# Side-chain replacements in a minibinder against a bacterial AMMECR1 domain-containing protein

Target, a bacterial AMMECR1 domain-containing protein: MDLREYIVGLARKAIETYLREGKIITPPPDLPDYLKKRAGTFVSLHKRSTGELRGCIGTILPTTSNIAEEIIRNAISAATEDPRFPPVTLDELDDIEISVDVLSPLEEVRDIRELDPKKYGVVVEKGWRRGVLLPDLEGVDTIEDQLSIALAKAGISPYENFKVYRFSVTRFKE

Starting minibinder, 75 residues: GREELRKLLFEELRKGTLEEFMEFLKEVSEKLKNEEEAEDFYDEIWDLFENTQDAEYDRKVFGFVGELEEEFKRR

Co-folded model of the target and the binder:
Amino acid sequence: MDLREYIVGLARKAIETYLREGKIITPPPDLPDYLKKRAGTFVSLHKRSTGELRGCIGTILPTTSNIAEEIIRNAISAATEDPRFPPVTLDELDDIEISVDVLSPLEEVRDIRELDPKKYGVVVEKGWRRGVLLPDLEGVDTIEDQLSIALAKAGISPYENFKVYRFSVTRFKE
Amino acid sequence: GREELRKLLFEELRKGTLEEFMEFLKEVSEKLKNEEEAEDFYDEIWDLFENTQDAEYDRKVFGFVGELEEEFKRR
Repeated sequence: MDLREYIVGLARKAIETYLREGKIITPPPDLPDYLKKRAGTFVSLHKRSTGELRGCIGTILPTTSNIAEEIIRNAISAATEDPRFPPVTLDELDDIEISVDVLSPLEEVRDIRELDPKKYGVVVEKGWRRGVLLPDLEGVDTIEDQLSIALAKAGISPYENFKVYRFSVTRFKE
Repeated sequence: GREELRKLLFEELRKGTLEEFMEFLKEVSEKLKNEEEAEDFYDEIWDLFENTQDAEYDRKVFGFVGELEEEFKRR
């Protein structure tokens, strides 16, 4: 089983088990080395029938001891805790396509020309306020678009002093 | 408190369309009495959506919220 199949299968198993039994699975004891690392992850759910977003929840920094646990938590949250949507039901699950993004460490950016909305996501930060935008989002074509949205999400005025970080993602798609 | 506000926002968002939710946000914003209430309200919106990753949705919601904050400041 290749890494992609393992990762998306783990996310699917996490959601299915939670919906069927109300249980949160634990990672298998013999993880691939890649999944033993710590990283933030995002789990995105789309309807196969329409292509529409059905849920997307994640973390920019690791909150668990390894990527496998991070995926499990974020998959369940994407399915049941995204405020934009009702919880996914077991009957619905066959019409759900799963994508998992694993985030690189954050790199501080001193010059906005180091950004690229297709290649890099951004984090903007001032004090406790933080806004995150993944790379390669539909309708985000310029550095200005990307920063504008991230700042709005953080409640940071573009005229304030704030820090900018970039990151890349490795995307594992069903 | 903040927890009650979070539950209300979550329930309103799930109840109907995004447009209906945004109208609800406008109604609440119009009733804000001071900067502390406004800060709590906008912080809860940010917390509620901090993990979403849909540019069109985020633009619409946070663009609208920004307009509400500006209107509040002009009062």

The modelled site includes the target's P83–R84 loop, a hydrophobic patch formed by F42, C56, L133 and L134, and a helix bearing I149, A152 and K153. The binder meets it with helices 1, 3 and 4 and the loop joining the last two. All structures and binding changes described here come from computation, and none has been checked by experiment.

## 1. W46T, D54I, F62V

In the starting design, binder W46 rests against target K153, A154 and G155, D54 against target L53, and F62 against target A152 and K153. The triple mutant scores below the start. Its binding geometry is uncertain, and no single replacement can be blamed.

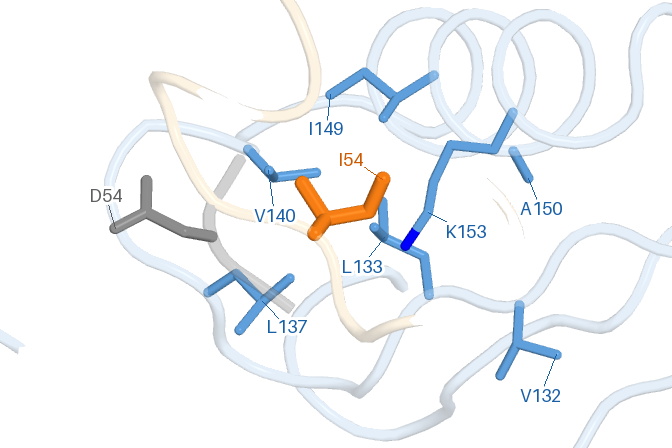
D54I, overlaid on the earlier pose near target L133, L137 and K153, with the old side chain gray, the new one orange and target residues blue. The close-ups each come from a single predicted structure, whose polar contacts are dashed; the text goes by what most predictions agree on, which may be fewer bonds.

## 2. R14F, D43F, F62D

Binder R14 grazes the target's P83 loop, D43 touches target W128, and F62 covers target A152 and K153. Predicted binding is far weaker than for the start. No reliable complex emerges, though a carboxylate is plausibly a poor substitute for the nonpolar ring at 62.

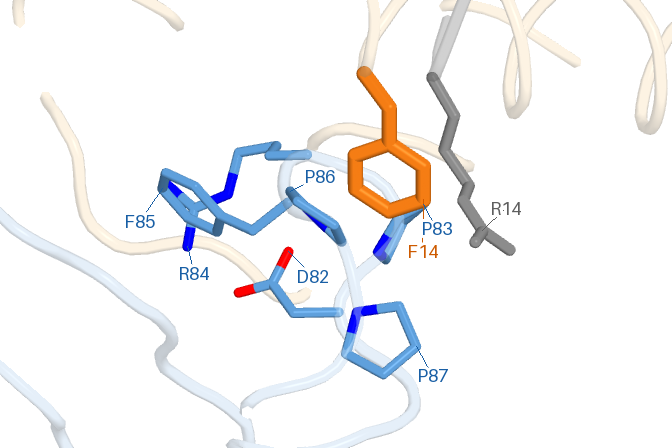
R14F beside target residues D82 through P87.

## 3. R59N

Binder R59 hydrogen-bonds to the backbone of target G139 and lies against I149. The replacement is predicted to weaken binding, so the start remains the best design so far. The mutant cannot be placed reliably, but asparagine is probably too short to make both contacts.

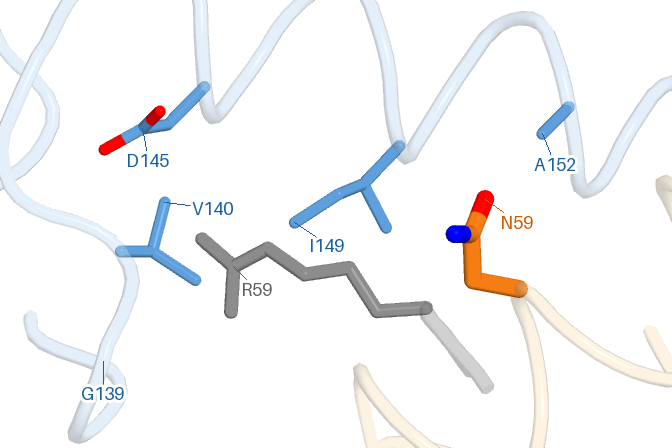
R59N with target G139, D145 and I149.

## 4. L13S

In binder helix 1, L13 leans on target P83 and R84. The mutant scores far above the start, and L13S is carried forward. S13 still touches target P83 and now hydrogen-bonds to its backbone. Binder R14 gains hydrogen bonds to the backbone of target T80 and P83, and binder F10 reaches target E81. A small polar side chain seems to let the helix settle against this loop's exposed backbone.

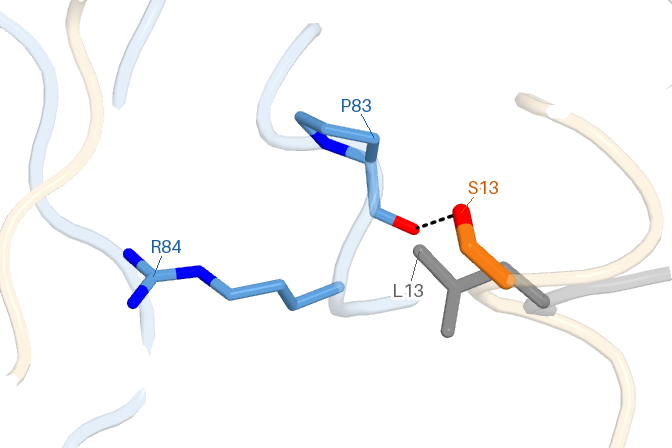
L13S with target P83 and R84.

## 5. D43S, F49S, F62I

Binder D43 now touches target W128 and forms a salt bridge with R129. Binder F49 lies on target P83 and R84, and F62 on target A152 and K153. Together, the replacements are expected to reduce affinity sharply. The pose is unresolved; losing two aromatic rings and a charge pair could all contribute.

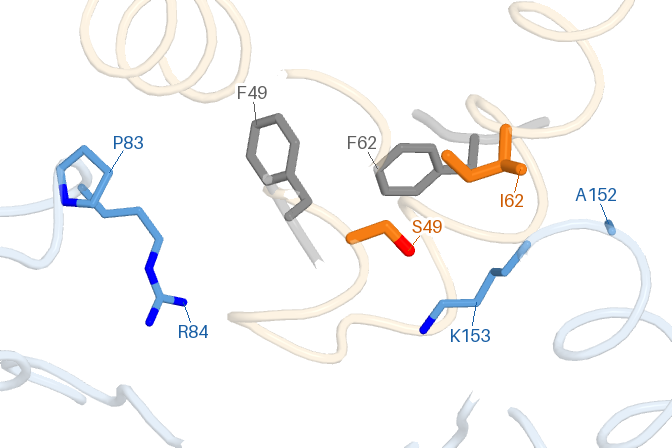
F49S and F62I with target P83, R84, A152 and K153.

## 6. F10I, S13K, L48F

Binder F10, S13 and L48 converge on target P83, with F10 also touching target E81. This mutant scores far below the best design so far and yields no dependable pose. Larger side chains at 13 and 48 may crowd the proline, but the effects are not separated.

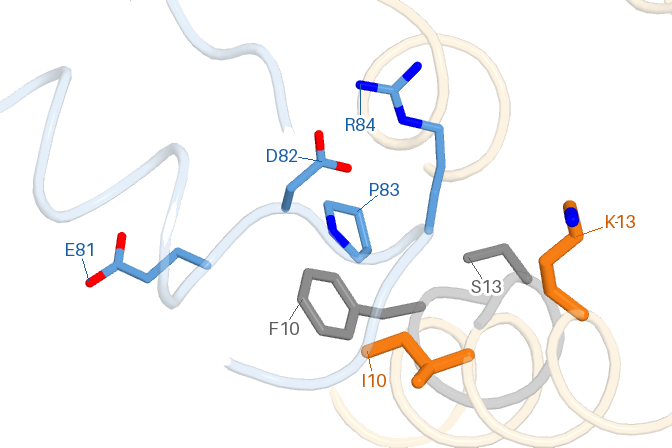
S13K and F10I beside target E81 through R84.

## 7. W46R

In binder helix 3, W46 contacts target R129, A154 and G155. Predicted binding is stronger with arginine, and W46R joins L13S. R46 stays against target A154 and G155 and adds a hydrogen bond to the A152 backbone. The binder's F49 backbone gains a hydrogen bond to target K153, while binder T52 loses one. Arginine likely suits the end of this target helix, where backbone carbonyls are available to a long, positively charged donor.

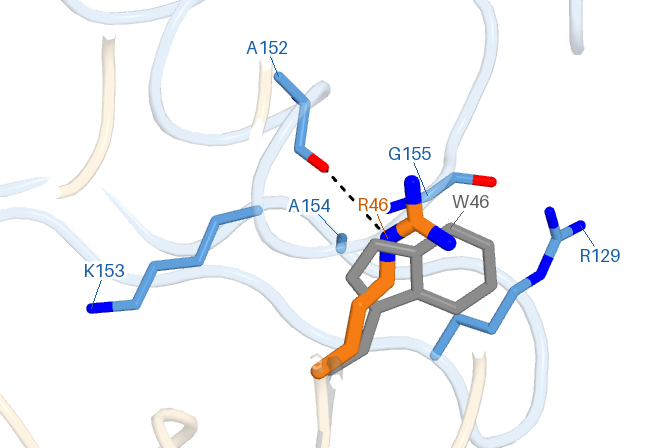
W46R with target R129 and A152 through G155.

## 8. F62I

F62, in binder helix 4, sits against target A152 and K153. Isoleucine is predicted to be harmful. It touches the same residues, but hydrogen bonds from binder R46 to target A152 and from binder Q53 to target R84 disappear. The flat ring may seat the binder better than a branched side chain does.

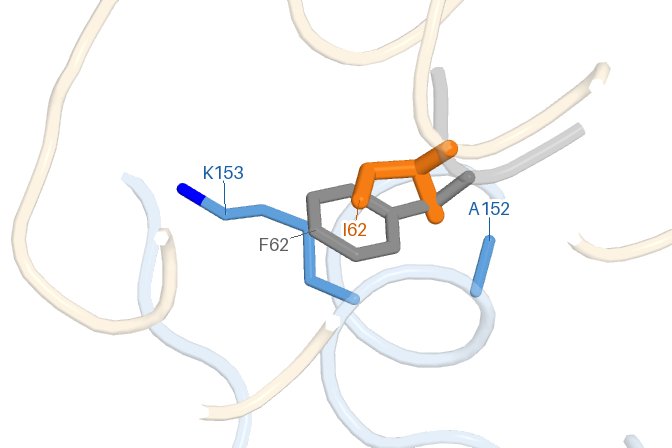
F62I with target A152 and K153.

## 9. D54L

D54, in the binder loop, touches target L53. The replacement is predicted to weaken binding greatly. With no trustworthy pose, contacts cannot explain the loss; the loop may accommodate a bulky hydrophobic residue poorly.

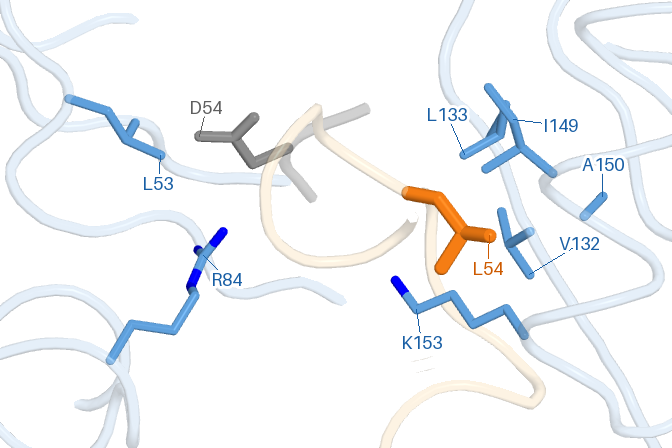
D54L, overlaid on the earlier pose near target L53, R84, L133 and K153.

## 10. T52W

Binder T52 nestles against target P83 and R84, and its backbone hydrogen-bonds to K153. The mutant scores far below the best design so far. W52 keeps the R84 and K153 contacts, and binder N51 gains contacts with target F42 and G58. However, binder F49 loses its hold on target R84 and K153, and binder R14 its hydrogen bond to target D82. The large indole appears to displace its neighbours.

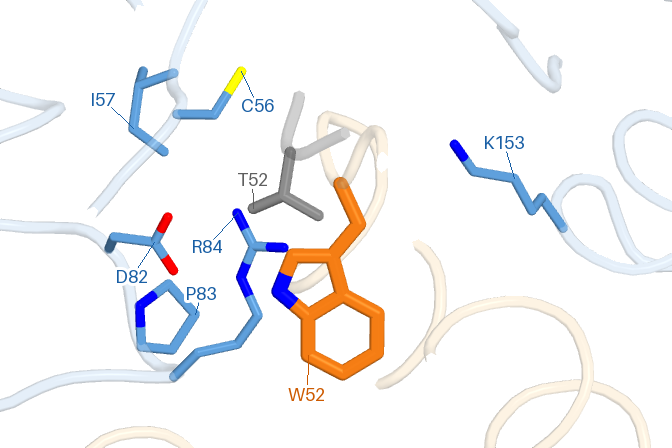
T52W with target C56, I57, P83, R84 and K153.

## 11. Q53H, D54L, D58N

Binder Q53 lies in the target's hydrophobic patch and hydrogen-bonds to the backbone of V132 and L134. Binder D54 touches target L53, and D58 forms a salt bridge with target K153. Predicted binding is far weaker, and the pose is uncertain. Since D54L alone causes a large drop, this mutant says little about the other two replacements.

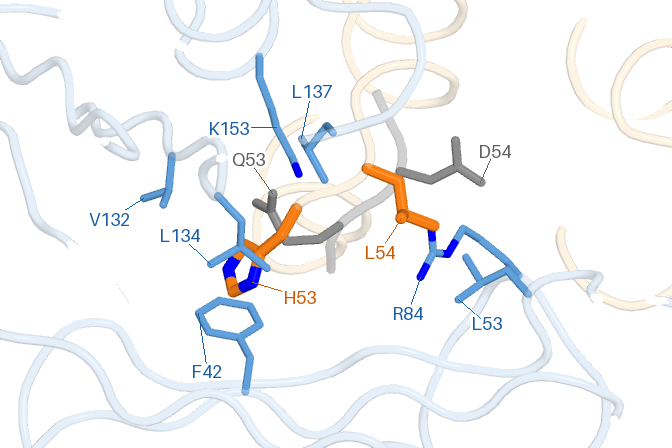
Q53H and D54L, overlaid on the earlier pose near target F42, L53, V132 and L134.

## 12. R46G

Binder R46 hydrogen-bonds to the backbone of target A152 and lies along A154 and G155. Glycine is expected to reduce affinity. G46 only brushes target K153. Binder D54 gains a salt bridge with target R84, but binder F49 and Q53 lose contacts with that residue, and binder A55 leaves target L137. The long side chain at 46 probably helps position the wider interface.

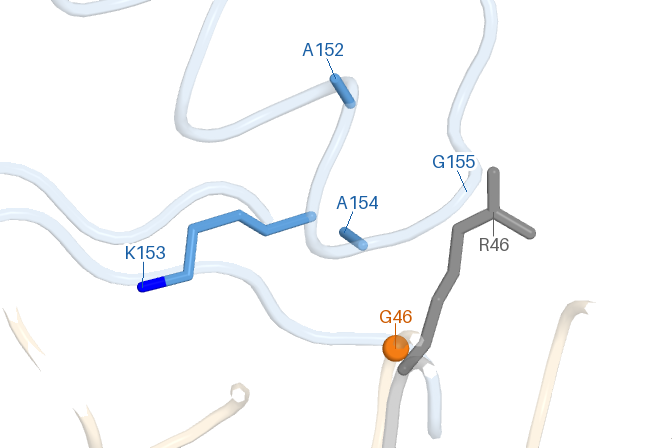
R46G beside target A152 through G155.

## 13. D54I

Binder D54, next to target L53, now becomes isoleucine with no other change. The mutant scores far below the best design so far. Its placement is unreliable, but the parallel with leucine suggests that hydrophobic bulk does not suit this position.

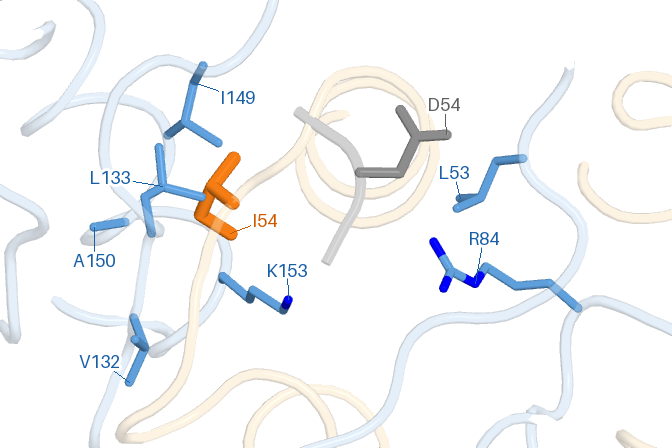
D54I, overlaid on the earlier pose near target L53, R84, L133 and K153.

## 14. E50A, D54G, V61L

Binder E50 skims target R130 and K153, D54 touches target L53, and V61 has no persistent target contact. The combination is predicted to strengthen binding, and all three replacements are carried forward. G54 lightly touches target L53 and R84, while A50 and L61 make no lasting target contact, so the contacts leave the gain unexplained. Glycine may relax the loop, but its share is not isolated.

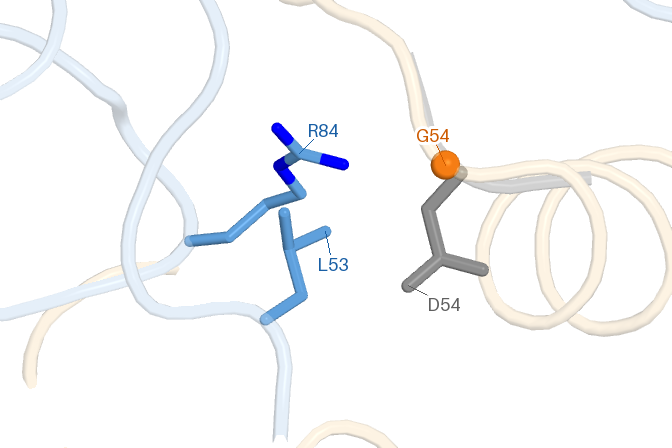
D54G with target L53 and R84.

## 15. D58W

In binder helix 4, D58 lies against target K153 and pairs with its charge. Predicted binding is much weaker with tryptophan. W58 touches target R84 and K153, but the salt bridge is gone, and binder T52 leaves target P83. Added surface apparently cannot make up for the lost charge pair.

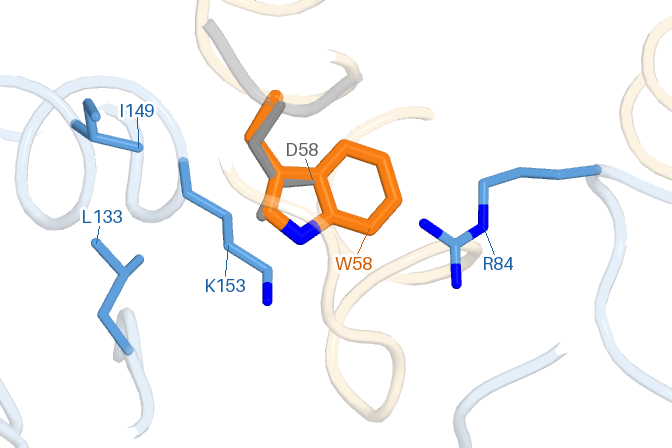
D58W with target R84, L133, I149 and K153.

## 16. F10A, R46E, D58H

Binder F10 contacts target E81 and P83, R46 engages target A152 through G155, and D58 pairs with target K153. The set is predicted to be very harmful. No pose is dependable, but glutamate cannot donate arginine's hydrogen bond and histidine lacks aspartate's negative charge, either of which may matter.

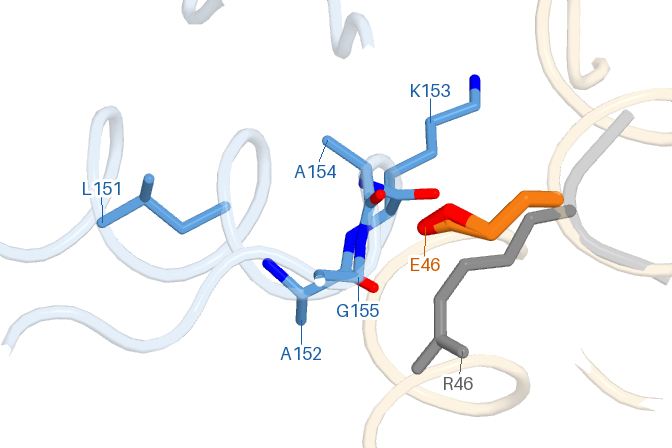
R46E, overlaid on the earlier pose beside target L151 through G155.

## 17. F10K

Binder F10 rests on target E81 and P83. Lysine is predicted to be harmless, scoring about level with the best design so far, and F10 is retained. K10 keeps the P83 contact and forms a salt bridge with target E81. Binder S13 loses its packing against target P83, and binder R14 trades a backbone hydrogen bond there for packing. These gains and losses may cancel.

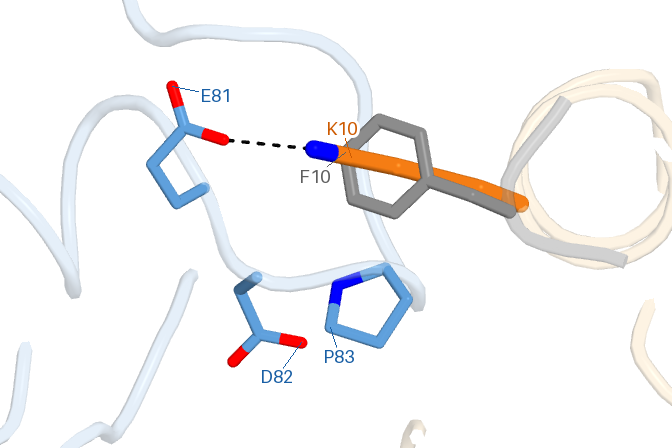
F10K with target E81, D82 and P83.

## The best design and what the target favors

Mutant 14 ranks highest. It carries L13S, W46R, E50A, D54G and V61L, scores far above the start, and has a confidently modelled interface.

Final sequence: GREELRKLLFEESRKGTLEEFMEFLKEVSEKLKNEEEAEDFYDEIRDLFANTQGAEYDRKLFGFVGELEEEFKRR

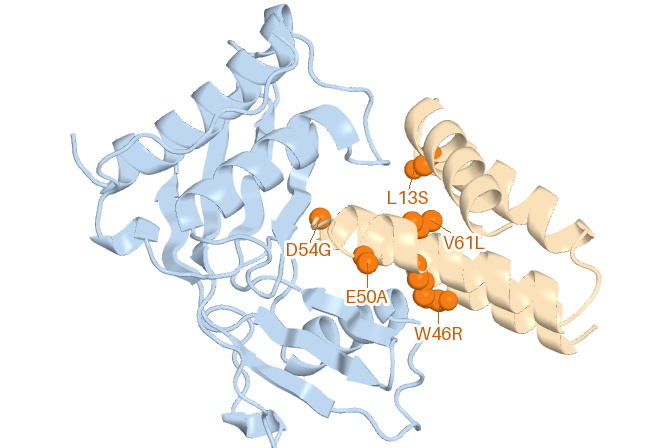
The final complex, with the target pale blue, the binder pale orange and side chains that differ from the start as orange spheres.

At the target's P83 loop, the predictions favor a small hydrogen-bonding residue at binder position 13, with binder R14 bonding to the loop backbone and L48, F49 and a compact T52 packed alongside. Binder position 10 accepts phenylalanine or lysine.

Around the target's K153 helix, they favor a long hydrogen-bond donor at binder position 46, a carboxylate at 58, arginine at 59 and an aromatic ring at 62. Binder Q53 supplies hydrogen bonds to the target backbone within the hydrophobic patch, though no mutant tests it alone.

The predictions disfavor bulky hydrophobic residues at binder positions 52, 54 and 58, and smaller side chains at 46, 59 and 62. Overall, they favor close fit, hydrogen bonds to the target backbone and a charge partner for target K153 over added hydrophobic bulk.